Mutations in a minibinder designed against a Frankia haloacid dehalogenase

The starting design was an 80-residue minibinder that lay against a haloacid dehalogenase from Frankia, mainly through its first strand and first helix. The binding verdicts below rest on computed assessments of predicted structures, not on measurements.

Target sequence: MVVRNMSANSVGVQPPIVLFDVDDFLYSFSSVHALLEWYEPLMQEESNGCFDSLARMVTVNAEGGGWQARLADDGDGDALRGRAHAFLARYEPAHLDLADLPDMALVESLARLQRYAIR

Starting design: MPRRVWRDRPLPVADEETGEESLYHVPYAVILEEGPDLTTYLVVFEDPRGREHTVRITVDTSAPAATIRERLIEVIRAAA

Co-folded model of the target and the binder:
Amino acid sequence: MVVRNMSANSVGVQPPIVLFDVDDFLYSFSSVHALLEWYEPLMQEESNGCFDSLARMVTVNAEGGGWQARLADDGDGDALRGRAHAFLARYEPAHLDLADLPDMALVESLARLQRYAIR
Amino acid sequence: MPRRVWRDRPLPVADEETGEESLYHVPYAVILEEGPDLTTYLVVFEDPRGREHTVRITVDTSAPAATIRERLIEVIRAAA
């Protein structure tokens, strides 16, 4: 039996994960590994909100020679909704009603938009 | 081995006159040369038709990501 937390750079973060950039674009990840493999230095400046399946804010920082994802001490549910609304209005206006879902359902529904999934 | 700085980054580019956005895509960008004052990035991008292009962008080494992005958009617009 192997009891394993996510790697030390991802403890507690629960997939799926959604990330918004400064252009309001959405990226979704089915695992923390996929997020950290995709993450690059310029994205650290361009990330405009990152949230796990429980709608908790996630930060990604350079630690120990690699990237690490951690839960922020305080969440901001209004930030998730604002980012999701901006994304939907700009890129998926036919799905704008998703922004009315409760926070966790919103994350799940955004992650189901396969066009924005990073593998 | 060049250091990667962007991966799989969609890039909306607005037409300056009409405001219409076209979606470009950056499969990757790397540091090609890094000096104390200037850094040159090699940026590969795909236009909306899927055609691949390569450009070199030289900025101050301290330039933020926004400066690199703006310079890339300028190159894209000039080639349009």

Residues belong to the binder unless marked as the target's. V5, W6, A65 and I68 gathered around target L42, while P10 rested on target F25 and Y27. R4, R9 and R69 formed salt bridges with acidic target residues, and E21 paired with target R90. Each mutant was built on, and compared with, the best design at that point, termed the parent sequence.

The first mutant combined R7Y, R9K and L23E. R7 had hydrogen-bonded to target E37 and W38, R9 had formed salt bridges with target D21, D23 and E46, and L23 had grazed target F25. Carrying these mutations, the binder was predicted to interact far more weakly than the parent sequence. No reliable pose emerged. Lysine may have been unable to span the carboxylates reached by arginine's broad guanidinium group, although R9K was not tested alone.

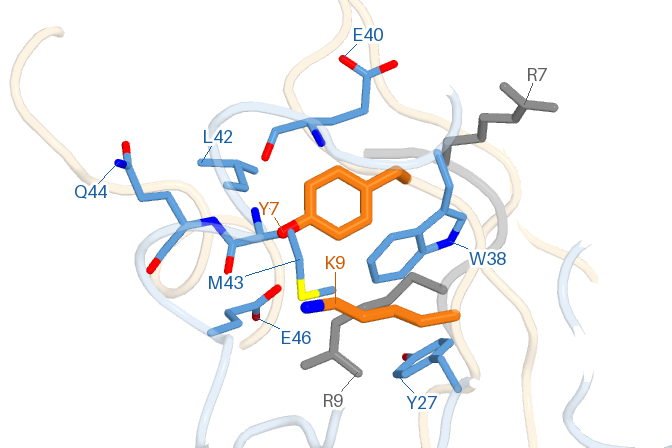
R9K and R7Y overlaid on the parent pose near target Y27, W38, E40 and E46, with old side chains gray, new ones orange and target residues blue. These views use one predicted model apiece and draw its polar contacts as dashes; the text counts only contacts that most of the models share.

P10M and L32E replaced the proline lying on target F25 and Y27 and a second-strand leucine with no stable target contact. The computed verdict was strongly beneficial, and this mutant became the parent sequence. M10 packed against target F25 and made a backbone hydrogen bond to target Y27, while E32 stayed out of the interface. W6 traded target E46 for target M43, which R9 also reached. Methionine supplies the backbone NH that proline lacks, a plausible source of the gain, though L32E may have contributed.

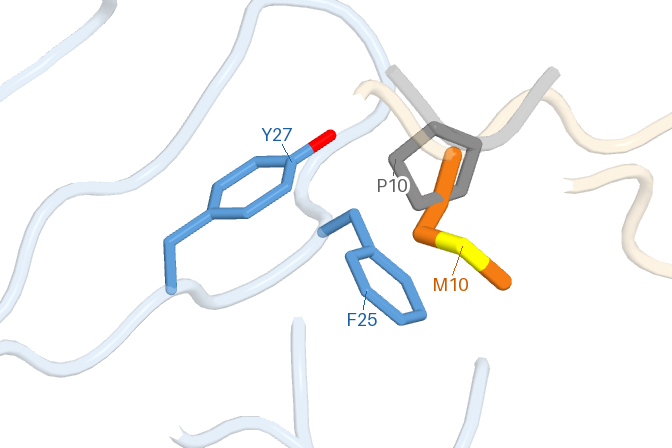
P10M beside target F25 and Y27.

R4A, A66V and R69H altered the arginine paired with target E40, an alanine skimming target E45 and E46, and the arginine now bridging target D23 and E46. They left the design a far weaker predicted binder. The pose shifted, A4 scarcely reached target E40, V66 had no regular partner, and H69 offered hydrogen bonds in place of salt bridges. Removing positive charges from opposite an acidic surface was the likely cost.

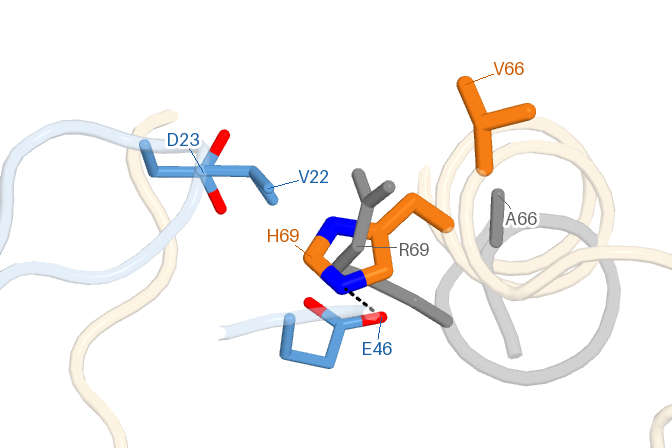
R69H and A66V with target V22, D23 and E46.

V5W changed a valine that packed against target L42 and shared a backbone hydrogen bond with it, and R69Q changed the partner of target D23 and E46. Benchmarked against the parent sequence, the mutant ranked far lower for predicted binding. It could not be placed confidently on the target. Crowding by the indole, loss of the charge, or both may have been responsible.

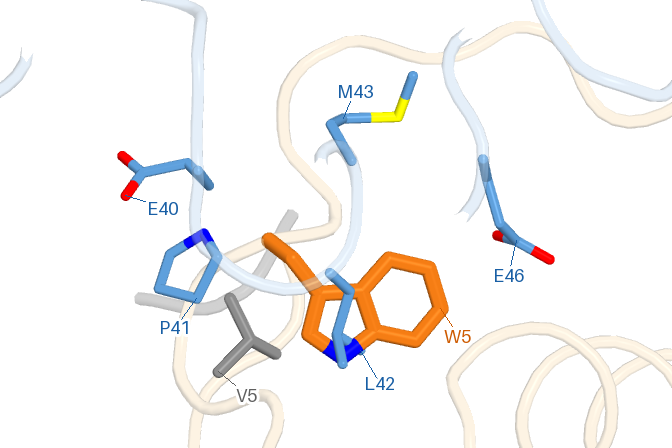
V5W superimposed on the parent pose, with target E40, P41, L42 and M43.

R7Q, L11F and E21K affected residues that met, respectively, target E37 and W38, target D23 (marginally) and target R90. The mutant was dropped, as it was predicted to bind worse. Q7 retained the hydrogen bonds and added target E40, and F11 remained peripheral. K21, however, put a positive charge beside target R90, and R9 lost its salt bridge to target D23. These electrostatic changes probably outweighed the new contacts.

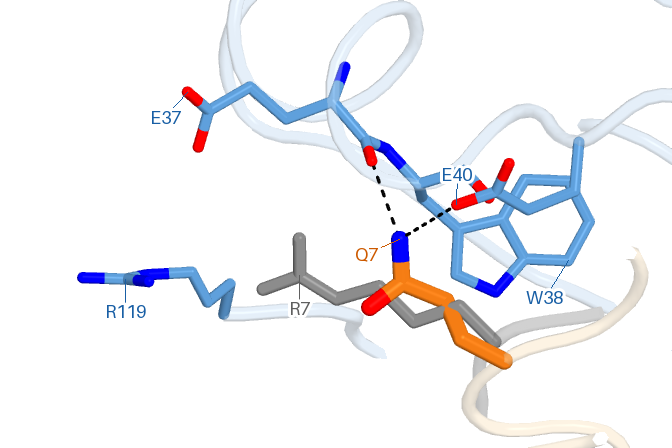
R7Q among target E37, W38, E40 and R119.

V5M, R7M and D8Y all fell in the first strand, where V5 had bonded to target L42, R7 to target E37 and W38, and D8 to target W38. In the predictions, this set was a large loss for binding. Y8 added packing against target W38, but the hydrogen bonds to the backbones of target L42 and E37 disappeared, and I68 left target L42. Extra hydrophobic surface apparently could not replace the bonds that aligned the strand.

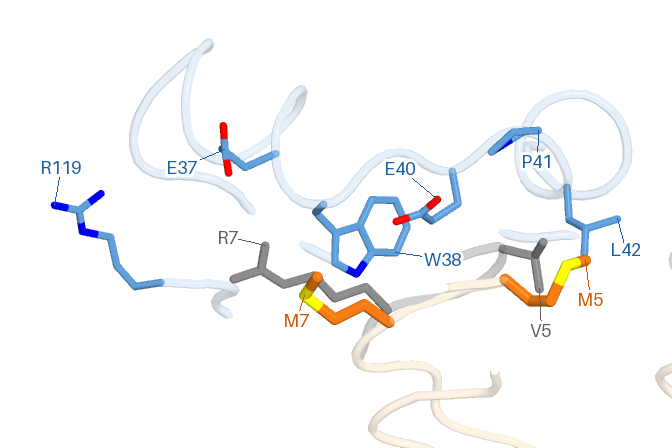
R7M and V5M near target E37, W38, E40 and L42.

M10W and R69N replaced the methionine at target F25 and Y27 and the arginine at target D23 and E46. With this pair, the modelled interaction was weaker than that of the parent sequence. W10 lay against both aromatic rings and kept the backbone bond, whereas N69 held only a hydrogen bond to target E46. R9 also released target D23, so lost charge pairing seemed a likelier cause than the tryptophan.

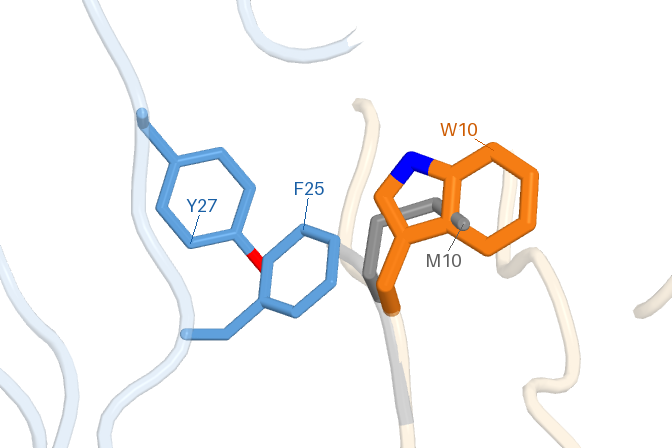
M10W beside target F25 and Y27.

In the helix, A66D and I68F changed an alanine at the fringe of target E45 and E46 and an isoleucine seated on target L42. The computed verdict was detrimental. D66 made no lasting contact, F68 only brushed target L42, and V5 lost its backbone bond to that residue. The ring may have fitted this cluster poorly, and the aspartate may have been repelled by the nearby target glutamates.

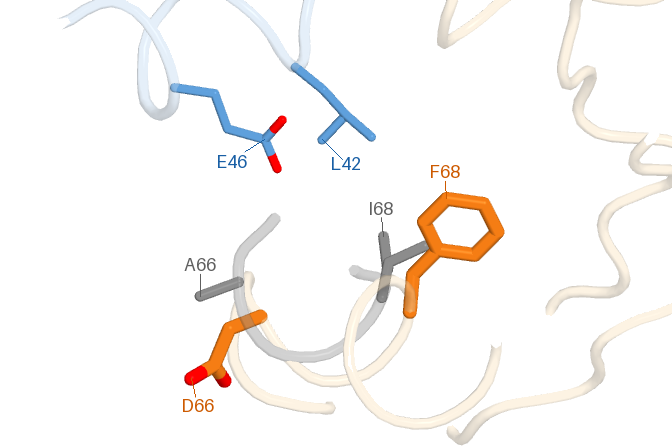
I68F and A66D with target L42 and E46.

R7N and D8E altered neighbors that both bonded through their backbones to target W38, with R7 also reaching target E37. They left the design a much weaker binder in the predictions. Local bonds survived, N7 added one to target E40, and E8 touched target I118. However, R4 lost its salt bridge to target E40 and V5 its backbone bond to target L42, suggesting that the start of the strand had loosened.

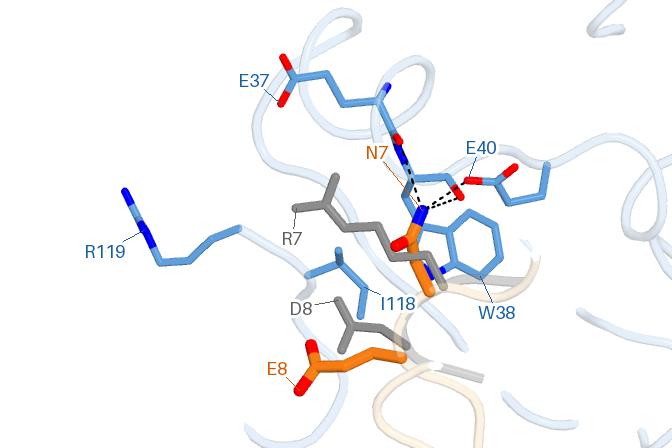
R7N and D8E near target E37, W38, E40 and I118.

R7A, P12L and I68V changed residues contacting, in turn, target E37 and W38, target D23 and target L42. Against the parent sequence, the mutant ranked lower for predicted binding. L12 and V68 kept their partners, and L12 also reached target R90. A7 retained only the backbone bond to target W38, and R9 parted from target D23. The lost polar contacts offered the simplest explanation.

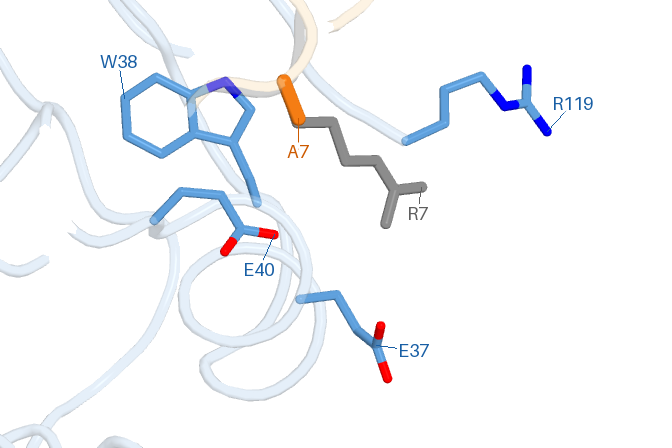
R7A with target E37, W38, E40 and R119.

R7S shortened the residue at target E37 and W38, while A65R enlarged an alanine tucked against target L42, E45 and E46. This mutant was set aside, with far worse computed binding. S7 exchanged target E37 for target E40. R65 reached the backbone of target P41 but gave up target E46, and W6 lost target M43. A long side chain at position 65 may have disturbed the close approach of the helix, despite its complementary charge.

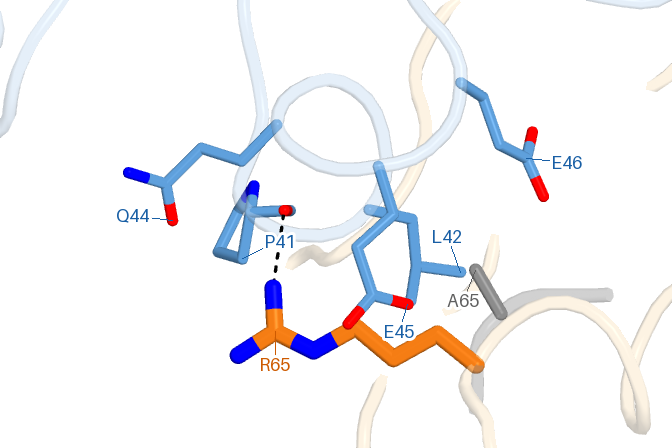
A65R near target P41, L42, E45 and E46.

E16P and T61S lay in loops and P27L in the second strand; none of the original residues touched the target consistently. Taken together, they were a predicted gain for binding and were carried forward into the parent sequence. The new residues made no steady contacts either, so the interface did not explain the result. An effect on the binder's own fold was possible, but could not be assigned to any one mutation.

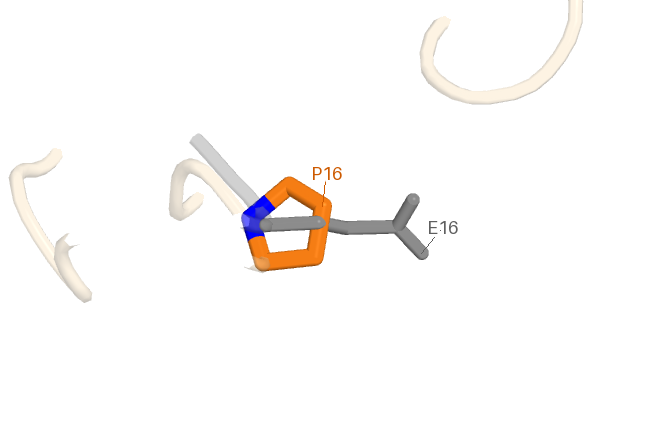
E16P, with no target residue near enough to be drawn.

L11M and P64T changed residues in glancing contact with target D23 and E45, respectively, and R69K changed the arginine bridging target D23 and E46. Carrying these, the binder formed a predicted interaction that roughly matched that of the parent sequence, which was retained. M11 and T64 contributed little contact, while K69 preserved both salt bridges. Position 69 therefore appeared to need a positive charge more than arginine itself.

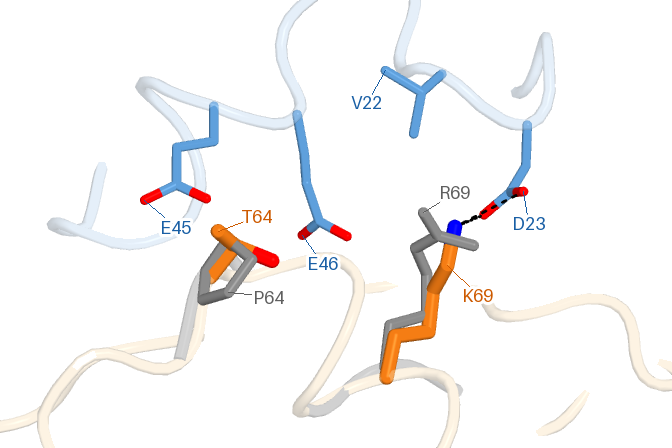
R69K and P64T with target V22, D23, E45 and E46.

L11N, P12R and L23V replaced a leucine just reaching target D23, a proline resting on that same residue, and a leucine against target F25. The computed verdict was strongly detrimental. V23 kept its contact and N11 had none. R12 moved against target R90 and Y91, and R9 lost its bridge to target D23. Repulsion between R12 and target R90 was a likely factor, echoing the mutant that contained E21K.

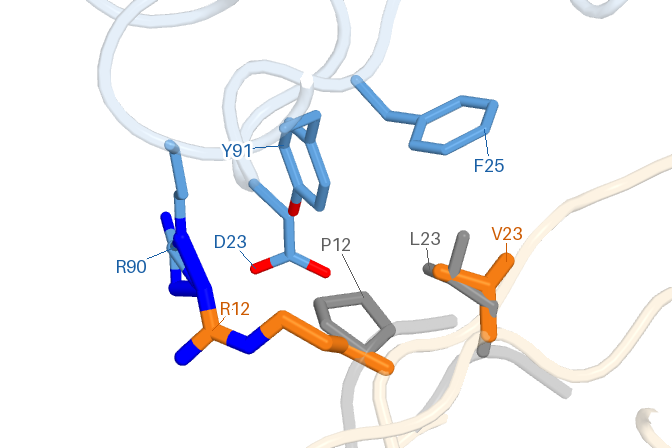
P12R and L23V with target D23, F25, R90 and Y91.

R4K, W6K and R69L altered the partners of target E40, of target L42 and M43, and of target D23 and E46, respectively. They made the design a far weaker predicted binder, and no dependable pose was obtained. Placing a charge on a hydrophobic patch and a hydrocarbon between carboxylates probably mismatched both sites.

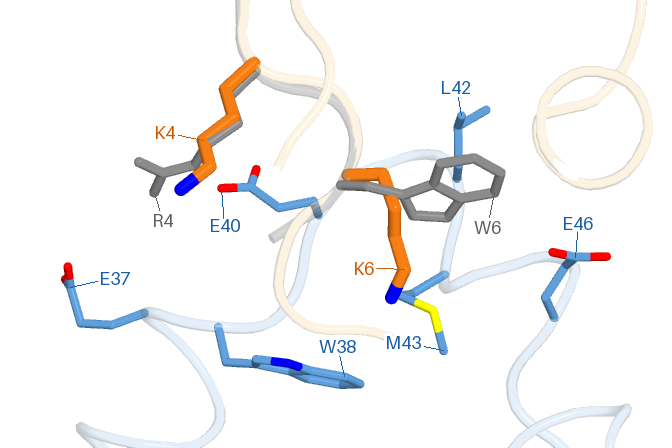
W6K and R4K laid onto the parent pose, near target E40, L42, M43 and E46.

R4Y, P12H and A65L replaced the arginine paired with target E40, the proline on target D23, and the alanine against target L42, E45 and E46. Relative to the parent sequence, predicted binding ranked far lower. The placement of the binder was uncertain, leaving no contacts to interpret. A lost salt bridge and crowding at position 65 were both plausible causes.

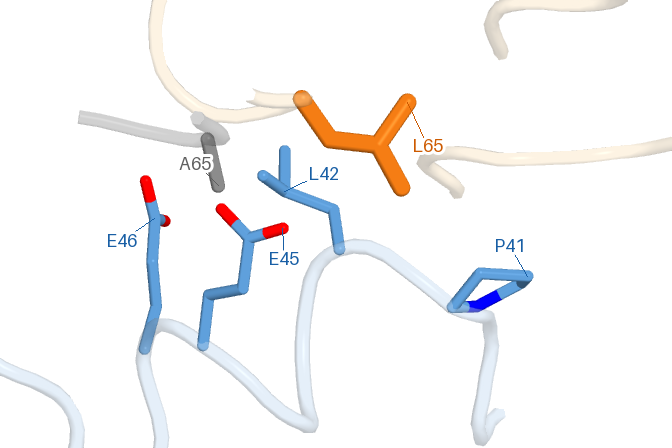
A65L with target P41, L42, E45 and E46.

R7A and D8R in effect moved an arginine one place along the strand, where R7 had bonded to target E37 and both residues to target W38. The mutant was discarded because its modelled binding was far worse. R8 kept the backbone bond but found no salt bridge, and A7 touched target W38, E40 and M43 without hydrogen bonding. W6 and R9 both lost target M43. The position of the arginine seemed to matter more than net charge.

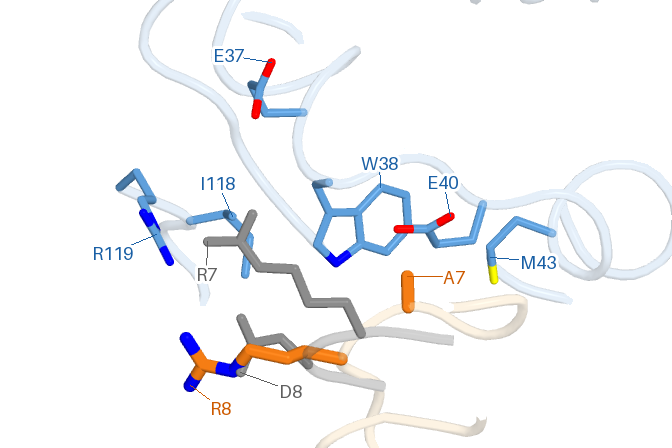
R7A and D8R near target E37, W38, E40 and M43.

R4Q, W6H and A65H changed the partner of target E40 and two members of the cluster around target L42. On the computed evidence, this was a major loss for binding. Q4 made no stable contact, the histidines kept only target L42, and V5 lost both its packing and its backbone bond there. A smaller ring at position 6 and a larger residue at position 65 may have disrupted the cluster, compounding the lost salt bridge.

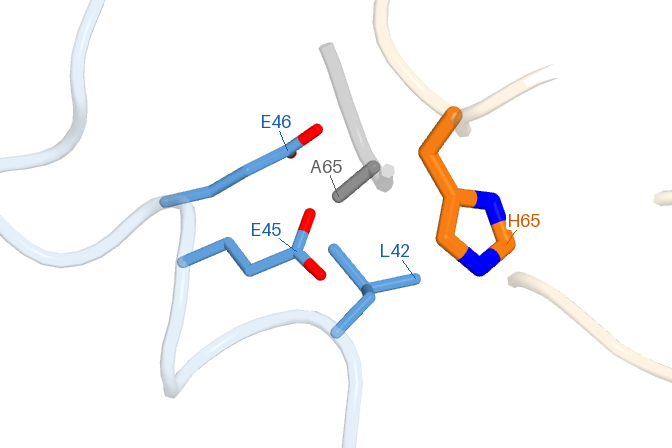
A65H with target L42, E45 and E46.

V5A trimmed the valine on target L42, and M10F replaced the methionine on target F25 and Y27. With both mutations, the predicted interaction was about as strong as that of the parent sequence, which stayed unchanged. A5 and F10 each preserved the earlier packing and backbone hydrogen bond, suggesting that these side chains could vary as long as such contacts survived.

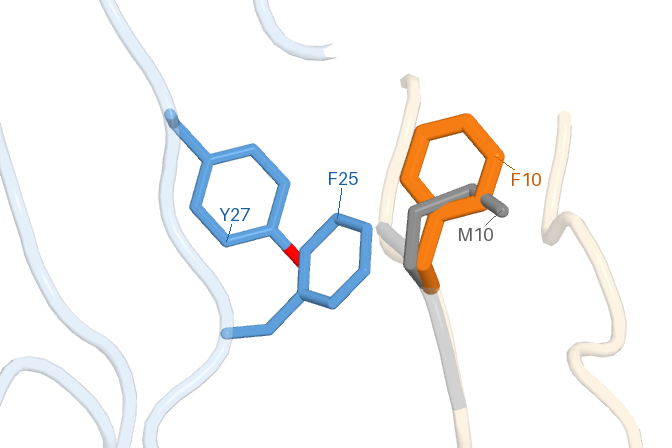
M10F beside target F25 and Y27.

The best design overall carried P10M, L32E, E16P, P27L and T61S. Its interface was modelled with confidence, and its predicted binding was far better than that of the starting design.

Final design: MPRRVWRDRMLPVADPETGEESLYHVLYAVIEEEGPDLTTYLVVFEDPRGREHTVRITVDSSAPAATIRERLIEVIRAAA

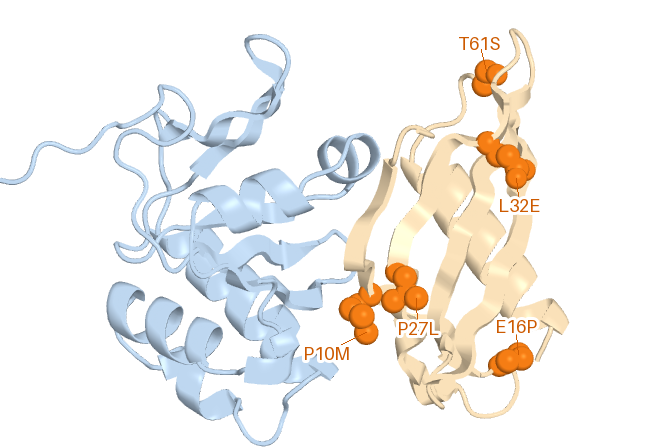
The final complex, with the target pale blue, the binder pale orange and side chains that differ from the start shown as orange spheres.

For this target, the predictions favored a strand secured by backbone hydrogen bonds, from position 5 to target L42, positions 7 and 8 to target W38, and position 10 to target Y27. Position 10 suited a hydrophobic residue with a backbone NH, such as methionine or phenylalanine, against target F25 and Y27. Around target L42, the preferred residues were valine or alanine at 5, tryptophan at 6, alanine at 65 and isoleucine at 68. Charge was favored where it had a partner: R4 at target E40, R9 at target D21, D23 and E46, arginine or lysine at 69 facing target D23 and E46, and E21 at target R90.

The predictions argued against replacing R7, which bonded to the backbone of target E37, and against removing the charge at 4 or 69, adding bulk at 5, 65 or 68, or placing positive residues near target R90. Because every mutant carried several mutations, these preferences for individual positions remain inferences.